Biochemist: What is the target, and where does the antibody sit on it?

Structural biologist: It is NADH dehydrogenase [ubiquinone] 1 alpha subcomplex assembly factor 3 from Betaproteobacteria, or possibly one domain of it. The site spans helices, strands and loops, mixing hydrophobic patches with charged side chains.

Biochemist: The target sequence is: MKFHLIQSDNKNLITGYDLNWVEVNQTRHESSLIMTSDRLFPEWSVKTINDIKENSFEAIESLDIEIILLGTGNTQQHLEPRLLEYFSKKNIAIESMSNQSACRTYNILANEERKVLLALML

The starting antibody Fv, numbered sequentially along each chain, is: VH: QVQLVQSGAEVKKPGASVKVSCKAFGYGLFFNSMHWVRQAPGQGLEWVGWINIEDGDTNYAQKFQGRVTMTRDTSISTAYMELSRLRSDDTAVYYCARREMLKRYLTIWGQGTMVTVSS VL: DIQMTQSPSSVSASVGDRVTIACRASESVYYLLNWYQQRPGKAPQLLIYATDKLHSGVPSRFSGSGSGTDFTLTINSLQPEDFATYYCQQFAPYLMTFGGGTKLEIK

Here is the predicted structure of the unmutated complex.
Amino acid sequence: MKFHLIQSDNKNLITGYDLNWVEVNQTRHESSLIMTSDRLFPEWSVKTINDIKENSFEAIESLDIEIILLGTGNTQQHLEPRLLEYFSKKNIAIESMSNQSACRTYNILANEERKVLLALML
Amino acid sequence: QVQLVQSGAEVKKPGASVKVSCKAFGYGLFFNSMHWVRQAPGQGLEWVGWINIEDGDTNYAQKFQGRVTMTRDTSISTAYMELSRLRSDDTAVYYCARREMLKRYLTIWGQGTMVTVSS
Amino acid sequence: DIQMTQSPSSVSASVGDRVTIACRASESVYYLLNWYQQRPGKAPQLLIYATDKLHSGVPSRFSGSGSGTDFTLTINSLQPEDFATYYCQQFAPYLMTFGGGTKLEIK
């Protein structure tokens, strides 16, 4: 899937995706990644929902984030309630969904100037 | 803004199937799921399952595995729940309910559909 | 599976009374506990979410408390419109479970 209507001067936006890759500002990535509108962490160690630990988000602890969109691959996988509580205490809402849904939702929220982080499992 | 309108009451015989529809009005949320909850007369609420409207993935309560099928038609903003091999204890009001993204609760409910199973 | 036990199953009370409804989970549900109100012939409506947060438009006479496995809904100064059935519900994204309900009747 390619997005043709995305216009951004300084933002990281998803410009395409498929089962095994995602395209950020027309650059293809084939490994799990984390991104915000101004930061990209292209080698995230998490490949499946069961790999997630509290330290999986260590690289972004200093960032001002209100929303985490977690792409769990082709289908939605569920986060443990303990992780939901962990982020809730930090005033961060986290939602898991398919990578397709996460990519679409990220672009919408980023274009609305929300403090959103996208984390994709590839 | 979002409103859910369900199909009308149904009367079925044991062994038949029923398919209830739930049409959504209003703009959608970024993450969109439809839940189904039933209530037998004089009884409490019982969660049946949910469907992801965007990709069609489903998750059913163990009690309904093998008897329930949830589908959707995104072109008409409608979700469906089909329950097969009906028994008299499936007599209930069936609700659709939507979870808004980032919320951990159900705020938008359909009006309910009475399904009566009798011989 | 997480079992949700509500008590009492029914309570008879007068306008102006204070009513307390309990909900117990078979294992910790952390803060992920909601309360719904259902009037006869109507769909349930959200009352309280995340243990103690009032949904928009809910009167302040309603309050929730608890944590982990033990939760309470309190109605201060009961009003005529509060006669309904109340359900607790644990919310995990993969499975929801409702309590058996508490019917609040006018004395």
């Amino acid at each position: 899937m390619k997005f043709h209507l995305i216009q951004s001067d300084n933002k990281n936006l998803i410009t395409g995706y498929d089962l095994n890759w995602v395209e950020v500002n027309q650059t293809r990535h084939e490994s799990s990644l984390i991104m915000t509108s101004d930061r990209l962490f292209p080698e995230w160690s998490v490949k499946t929902i069961n790999d997630i630990k509290e330290n999986s988000f260590e690289a972004i602890e200093s960032l001002d984030i209100e929303i985490i969109l977690l792409g769990t691959g082709n289908t939605q996988q569920h986060l443990e309630p303990r992780l939901l509580e962990y982020f809730s205490k930090k005033n961060i809402a986290i939602e898991s969904m398919s990578n397709q849904s996460a990519c679409r939702t990220y672009n919408i929220l980023a274009n609305e100037e929300r403090k959103v982080l996208l984390a994709l499992m590839l | 803004q979002v409103q859910l309108v369900q199909s009308g009451a149904e009367v079925k015989k044991p062994g038949a199937s029923v398919k209830v529809s739930c049409k959504a009005f209003g703009y959608g949320l970024f993450f969109n799921s439809m839940h189904w909850v039933r209530q037998a007369p004089g009884q409490g609420l019982e969660w049946v399952g949910w469907i992801n409207i965007e990709d069609g993935d489903t998750n059913y309560a163990q009690k309904f595995q093998g008897r329930v099928t949830m589908t959707r038609d995104t072109s008409i903003s409608t979700a469906y729940m089909e329950l097969s091999r009906l028994r008299s204890d499936d007599t209930a009001v069936y609700y659709c309910a939507r979870r808004e993204m980032l919320k951990r609760y159900l705020t938008i409910w359909g009006q309910g559909t009475m399904v009566t199973v009798s011989s | 599976d997480i079992q949700m036990t509500q008590s009492p199953s029914s309570v008879s009370a007068s306008v102006g009374d204070r009513v307390t409804i309990a909900c117990r989970a078979s294992e910790s549900v952390y803060y992920l506990l909601n309360w719904y109100q259902q009037r006869p012939g109507k769909a349930p409506q959200l009352l309280i979410y995340a243990t103690d947060k009032l949904h928009s438009g809910v009167p302040s006479r309603f309050s929730g408390s608890g944590s982990g496995t033990d939760f309470t809904l309190t109605i201060n100064s009961l009003q005529p419109e509060d006669f309904a059935t109340y359900y607790c519900q644990q919310f995990a994204p993969y499975l929801m479970t409702f309590g058996g309900g508490t019917k609040l009747e006018i004395k």

What kind of evidence do we have?

Structural biologist: Every structure and binding outcome here is a computational estimate, and none has been measured.

Biochemist: What does light-chain P93G do? That CDR-L3 proline rests against the target's His78 and Leu84.

Structural biologist: Predicted affinity rises sharply, and the mutation is carried forward. The glycine has no stable target contact. Heavy-chain Arg104 also loses its salt bridge to target Glu95 and its hydrogen bond to the Ile94 backbone, while light-chain Tyr30 leaves target Glu85. These losses do not explain the gain; perhaps glycine relieves strain in the loop.

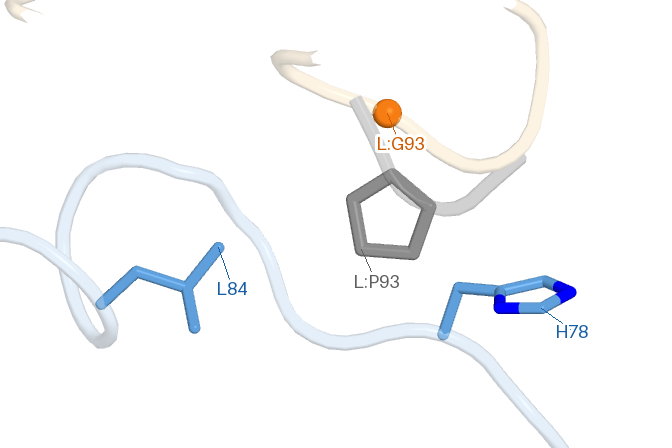
Light-chain P93G near target His78 and Leu84, with the old side chain gray, the new one orange and target residues blue. Dashes in these pictures mark polar contacts in a single prediction; the description keeps to bonds found in a majority of the models.

Biochemist: What about heavy-chain F31N with M101K? In the best design so far, both old residues touch target Thr105, and the methionine also meets Glu95 and Met97.

Structural biologist: Predicted affinity falls, so neither is kept. The antibody shifts, heavy-chain Asn31 finds no steady partner, and heavy-chain Lys101 lies near target Arg114. New hydrogen bonds form elsewhere, but heavy-chain Trp50 and Leu102 lose packing. Charge repulsion and lost hydrophobic contact may both contribute.

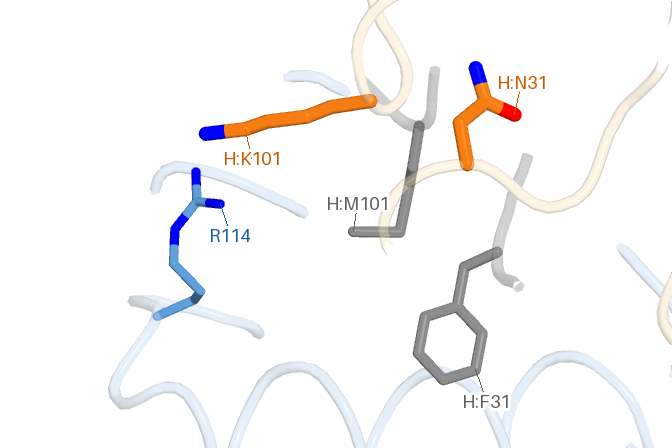
Heavy-chain F31N and M101K with target Arg114, the two designs superimposed.

Biochemist: Suppose we combine heavy-chain E54Y and light-chain A92L. The glutamate touches target Ser101 and forms a salt bridge with target Arg104; the alanine sits against target Pro81.

Structural biologist: There is a large fall in predicted affinity. The tyrosine lies against target Arg104 without the charge pairing, and the leucine still touches Pro81, but the antibody moves and sheds other contacts. Either the missing acid or the added bulk could be responsible.

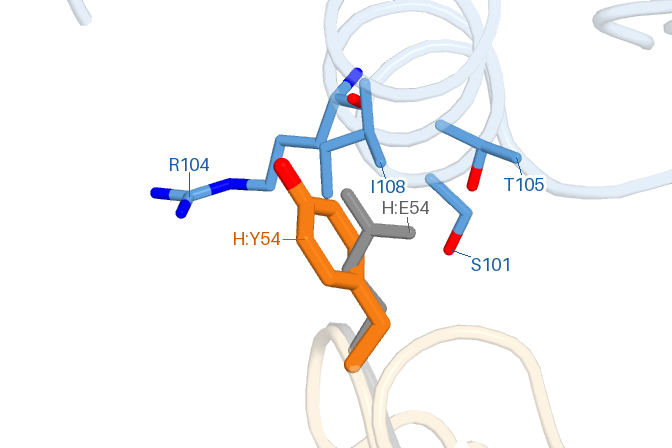
Heavy-chain E54Y with target Ser101, Arg104, Thr105 and Ile108, the two designs superimposed.

Biochemist: How do heavy-chain L102H and light-chain Y94H fare together?

Structural biologist: The leucine nestles among target Ile67, Ala93, Ile94 and Glu95, with a backbone hydrogen bond to Glu95, while the tyrosine contacts target His78. Replacing both makes predicted affinity fall steeply, and the antibody cannot be placed reliably. A polar histidine probably suits the leucine's largely hydrophobic patch poorly, though the two mutations cannot be separated.

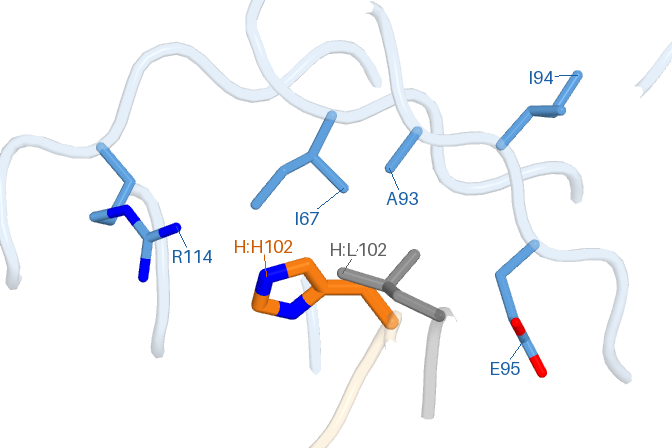
Heavy-chain L102H with target Ile67, Ala93, Ile94, Glu95 and Arg114.

Biochemist: And light-chain L32F alone, where the CDR-L1 leucine touches target Pro81?

Structural biologist: Predicted affinity falls. The ring contacts target Leu84 and Glu85 instead, and despite some gains elsewhere, heavy-chain Trp50 comes away from target His78. The smaller, aliphatic leucine seems to fit better against this helix.

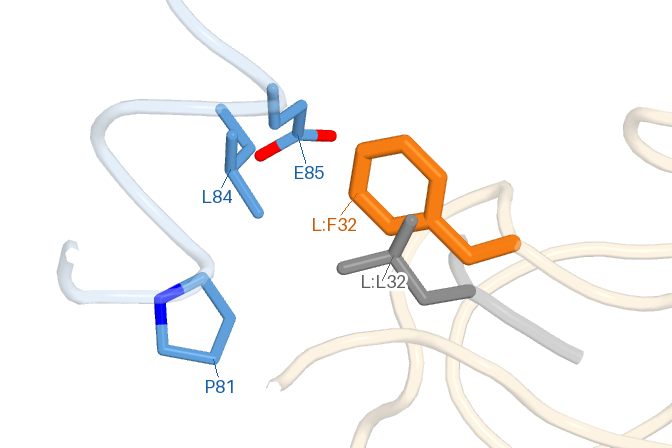
Light-chain L32F beside target Pro81, Leu84 and Glu85.

Biochemist: Take heavy-chain R99Y with light-chain A92Y. The arginine pairs with target Glu95, and the alanine meets Pro81.

Structural biologist: This mutant's predicted affinity falls a long way, with no dependable model of the complex. It removes a salt bridge and puts a ring where a methyl group was, and either change could be costly.

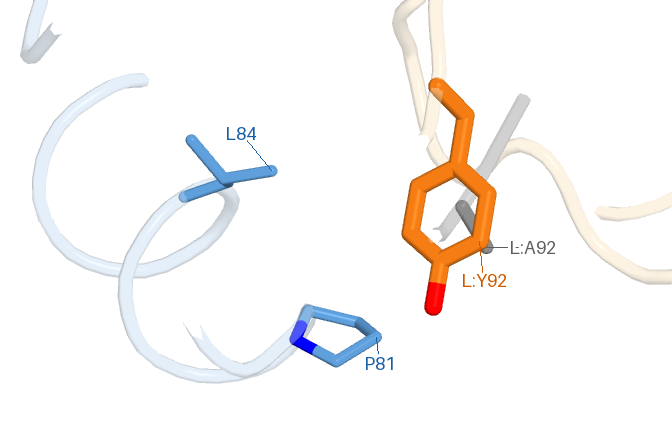
Light-chain A92Y beside target Pro81 and Leu84.

Biochemist: What happens with heavy-chain D55I and light-chain Y30D? The aspartate only grazes target Ser98, whereas the tyrosine lies across Pro81 and Arg82.

Structural biologist: Predicted affinity falls sharply, and the new contacts are uncertain. Losing the aromatic surface against the target helix is a plausible cause, but the heavy-chain mutation may matter too.

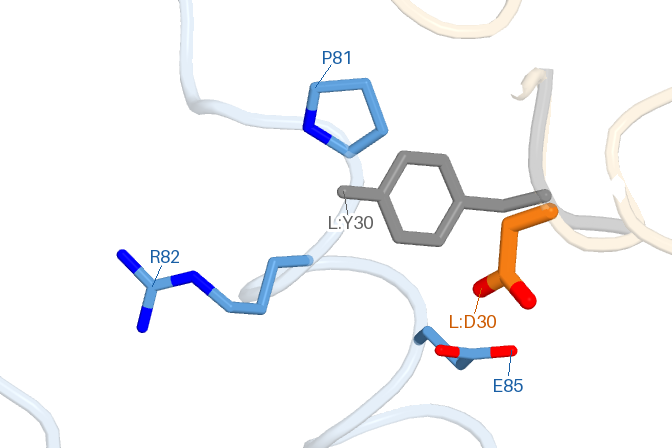
Light-chain Y30D overlaid on the earlier complex, with target Pro81, Arg82 and Glu85.

Biochemist: What about heavy-chain R104Y? That CDR-H3 arginine now just leans on target Leu84.

Structural biologist: It brings a fall in predicted affinity. The tyrosine keeps that contact and hydrogen-bonds to the target's Ile94 backbone, while light-chain Tyr30 and Leu32 gain packing. The contacts look richer, so they do not account for the result.

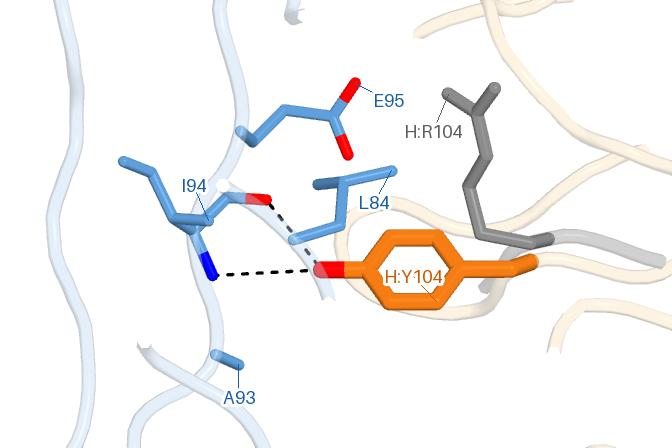
Heavy-chain R104Y with target Leu84, Ala93, Ile94 and Glu95.

Biochemist: And light-chain A92F plus Y94Q, changing residues that touch target Pro81 and His78, respectively?

Structural biologist: Predicted affinity falls heavily, and no trustworthy binding arrangement emerges. The phenylalanine may crowd the helix, while glutamine gives up the aromatic contact with the target histidine.

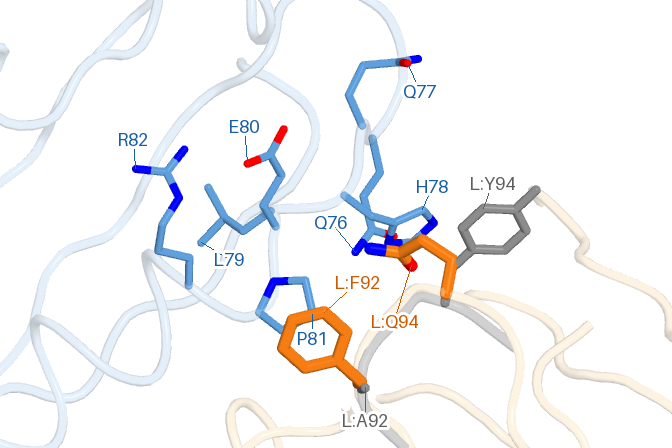
Light-chain A92F and Y94Q overlaid on the earlier complex, with target Gln76 through Arg82.

Biochemist: How about light-chain Y30R with Y94L? The first tyrosine covers target Pro81 and Arg82, and the second meets His78.

Structural biologist: Again the fall in predicted affinity is large, and the antibody's position is unresolved. An arginine near target Arg82 could be repelled, and both flat packing surfaces are gone, but neither mutation can be singled out.

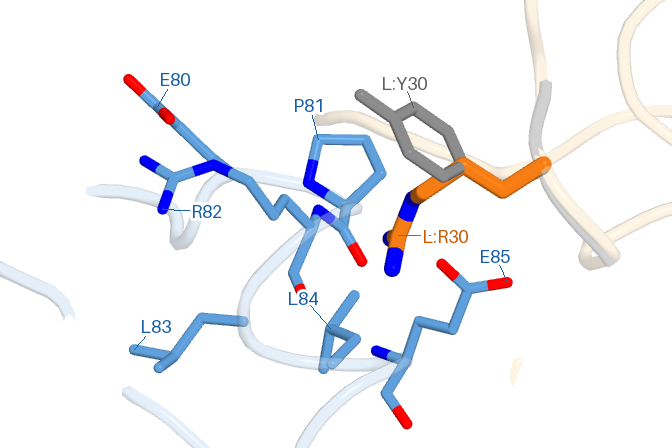
Light-chain Y30R overlaid on the earlier complex, with target Glu80 through Glu85.

Biochemist: What does heavy-chain E54K do by itself, given the glutamate's contacts with target Ser101 and Arg104?

Structural biologist: Predicted affinity falls steeply. There is no reliable complex to inspect, but reversing the charge probably turns attraction to the target arginine into repulsion.

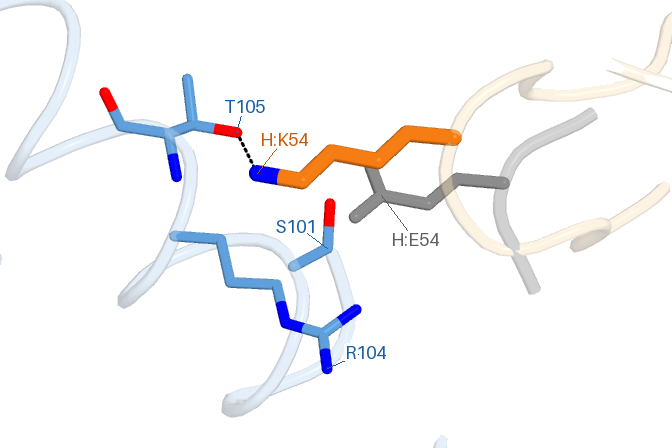
Heavy-chain E54K near target Ser101, Arg104 and Thr105.

Biochemist: And light-chain A92W alone, at the alanine against target Pro81?

Structural biologist: Predicted affinity falls far below that of the best design so far. Tryptophan reaches target Pro81, Leu84 and Glu85, but the antibody is displaced. Heavy-chain Trp50 loses target His78, and heavy-chain Met101 and Leu102 lose, respectively, packing and a backbone hydrogen bond with target Glu95. Bulk here apparently disturbs the wider interface, which fits the leucine, tyrosine and phenylalanine mutants too.

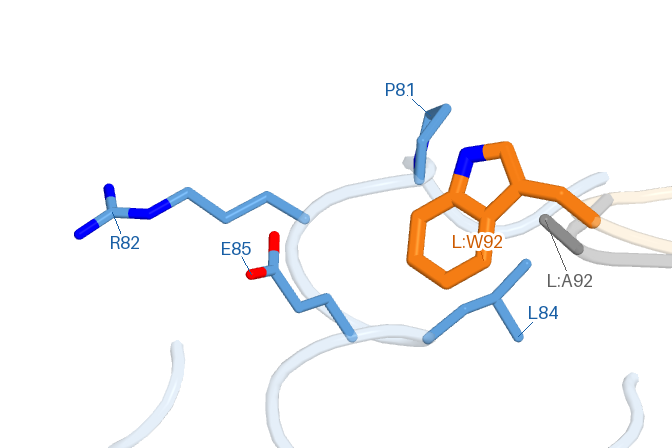
Light-chain A92W with target Pro81, Arg82, Leu84 and Glu85, the two designs superimposed.

Biochemist: What if heavy-chain E54H replaces the glutamate paired with target Arg104?

Structural biologist: A large fall in predicted affinity follows, without a convincing placement. Histidine is mostly neutral, so simply losing the negative charge may be enough to hurt this design. The best design so far still carries only light-chain P93G.

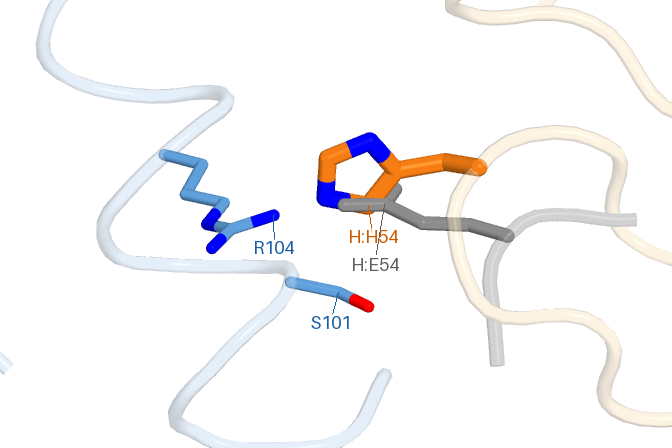
Heavy-chain E54H near target Ser101 and Arg104.

Biochemist: Consider heavy-chain N32K with light-chain Y31N. The old asparagine has no consistent target contact, and the tyrosine rests on target Glu85 and Ser88.

Structural biologist: Predicted affinity rises greatly, and both mutations are carried forward. Heavy-chain Lys32 lies against target Glu95, forms a salt bridge with it, and hydrogen-bonds to Gln76 and the Ser96 backbone. Light-chain Asn31 still touches target Glu85, adding a backbone hydrogen bond to it and a hydrogen bond to Ser88.

Nearby, heavy-chain Leu29 gains contact with target Arg104, and heavy-chain Phe30 with target Thr105 and Leu109, while heavy-chain Glu54 eases off target Ser101. Lysine's length probably brings its charge to partners the asparagine could not reach, and the new light-chain amide seems suited to the helix's polar side chains. How the gain divides between them is unknown.

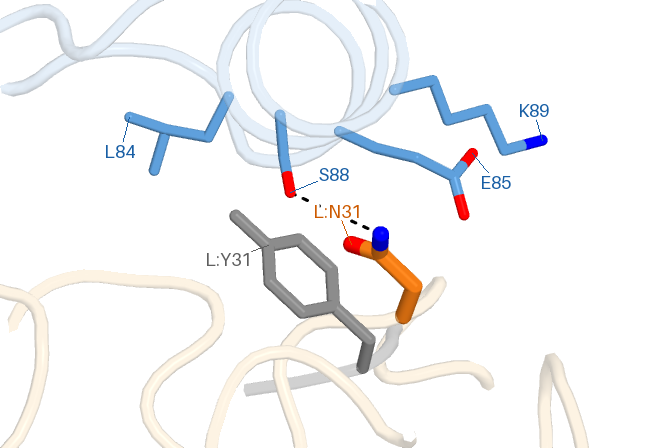
Light-chain Y31N beside target Leu84, Glu85, Ser88 and Lys89.

Biochemist: From there, what about heavy-chain E54D with light-chain L32F? The glutamate now only brushes target Ser98 and Ser101, and the leucine contacts Pro81 and Leu84.

Structural biologist: Predicted affinity falls sharply. The aspartate hydrogen-bonds to target Ser101 and forms a salt bridge with target Arg104, while the phenylalanine meets Leu84 and Glu85. The antibody shifts, gaining some hydrogen bonds but losing contacts from heavy-chain Leu29, Phe30 and Lys32. That disturbance of CDR-H1 may outweigh the gains. Since L32F is unfavorable alone, we cannot pin this on the aspartate.

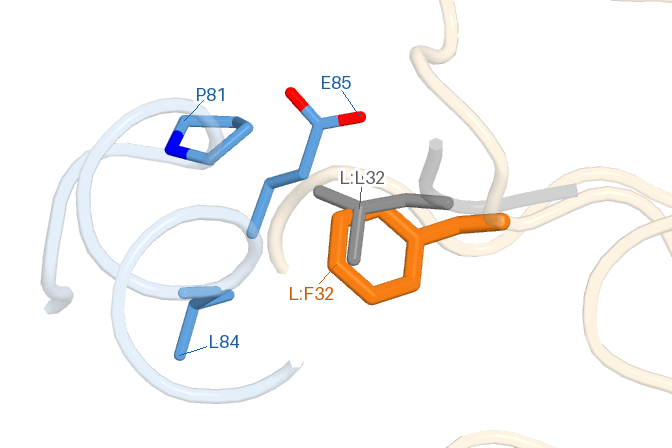
Light-chain L32F with target Pro81, Leu84 and Glu85.

Biochemist: And light-chain V29I with L32F? The valine has no steady target partner, and the leucine touches target Pro81 and Leu84.

Structural biologist: Here too, predicted affinity falls a long way. The isoleucine makes no lasting target contact, and the phenylalanine again trades Pro81 for Glu85. Heavy-chain Leu29, Phe30 and Lys32 lose contacts with target Arg104, Leu109 and Gln76, respectively. The recurring pattern suggests that the ring unsettles the heavy chain's fit, although the isoleucine may contribute.

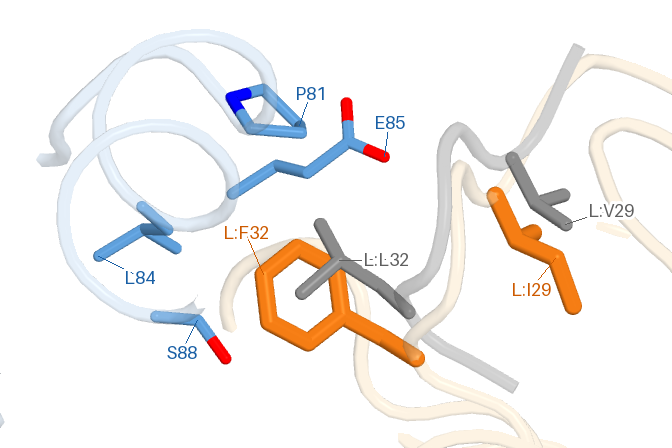
Light-chain V29I and L32F with target Pro81, Leu84, Glu85 and Ser88.

Biochemist: Which design comes out best overall?

Structural biologist: The one with heavy-chain N32K and light-chain Y31N and P93G. Its predicted affinity is far above the starting design's, and its interface is modelled with confidence.

Its sequence is: VH: QVQLVQSGAEVKKPGASVKVSCKAFGYGLFFKSMHWVRQAPGQGLEWVGWINIEDGDTNYAQKFQGRVTMTRDTSISTAYMELSRLRSDDTAVYYCARREMLKRYLTIWGQGTMVTVSS VL: DIQMTQSPSSVSASVGDRVTIACRASESVYNLLNWYQQRPGKAPQLLIYATDKLHSGVPSRFSGSGSGTDFTLTINSLQPEDFATYYCQQFAGYLMTFGGGTKLEIK

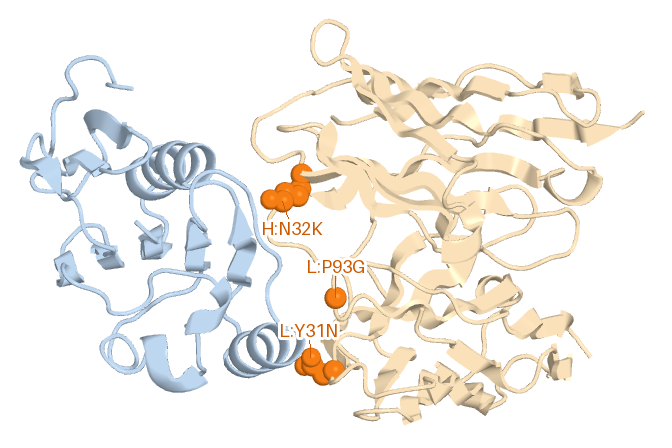
The whole final complex, with the target pale blue, the binder pale orange and side chains that differ from the start as orange spheres.

Biochemist: So what does this target want from a binder?

Structural biologist: The predictions favor positive charge around target Glu95, supplied by heavy-chain Lys32 and Arg99, with hydrophobic packing alongside. Heavy-chain Phe30 covers target Thr105, Ile108 and Leu109, while heavy-chain Met101 and Leu102 lie along the target strands. Aromatic heavy-chain Trp50 and light-chain Tyr94 meet target His78.

Along the target helix from Pro81 to Ser88, the favored light chain offers aromatic Tyr30, hydrogen-bonding Asn31, aliphatic Leu32 and small Ala92, followed by flexible Gly93.

The predictions argue against bulk at light-chain position 92, phenylalanine at light-chain 32, tyrosine at heavy-chain 104, and lysine or histidine in place of heavy-chain Glu54. Less certainly, because the evidence comes from paired mutations, they also discourage polar replacements for heavy-chain Met101 and Leu102 and the removal of light-chain Tyr30 or Tyr94.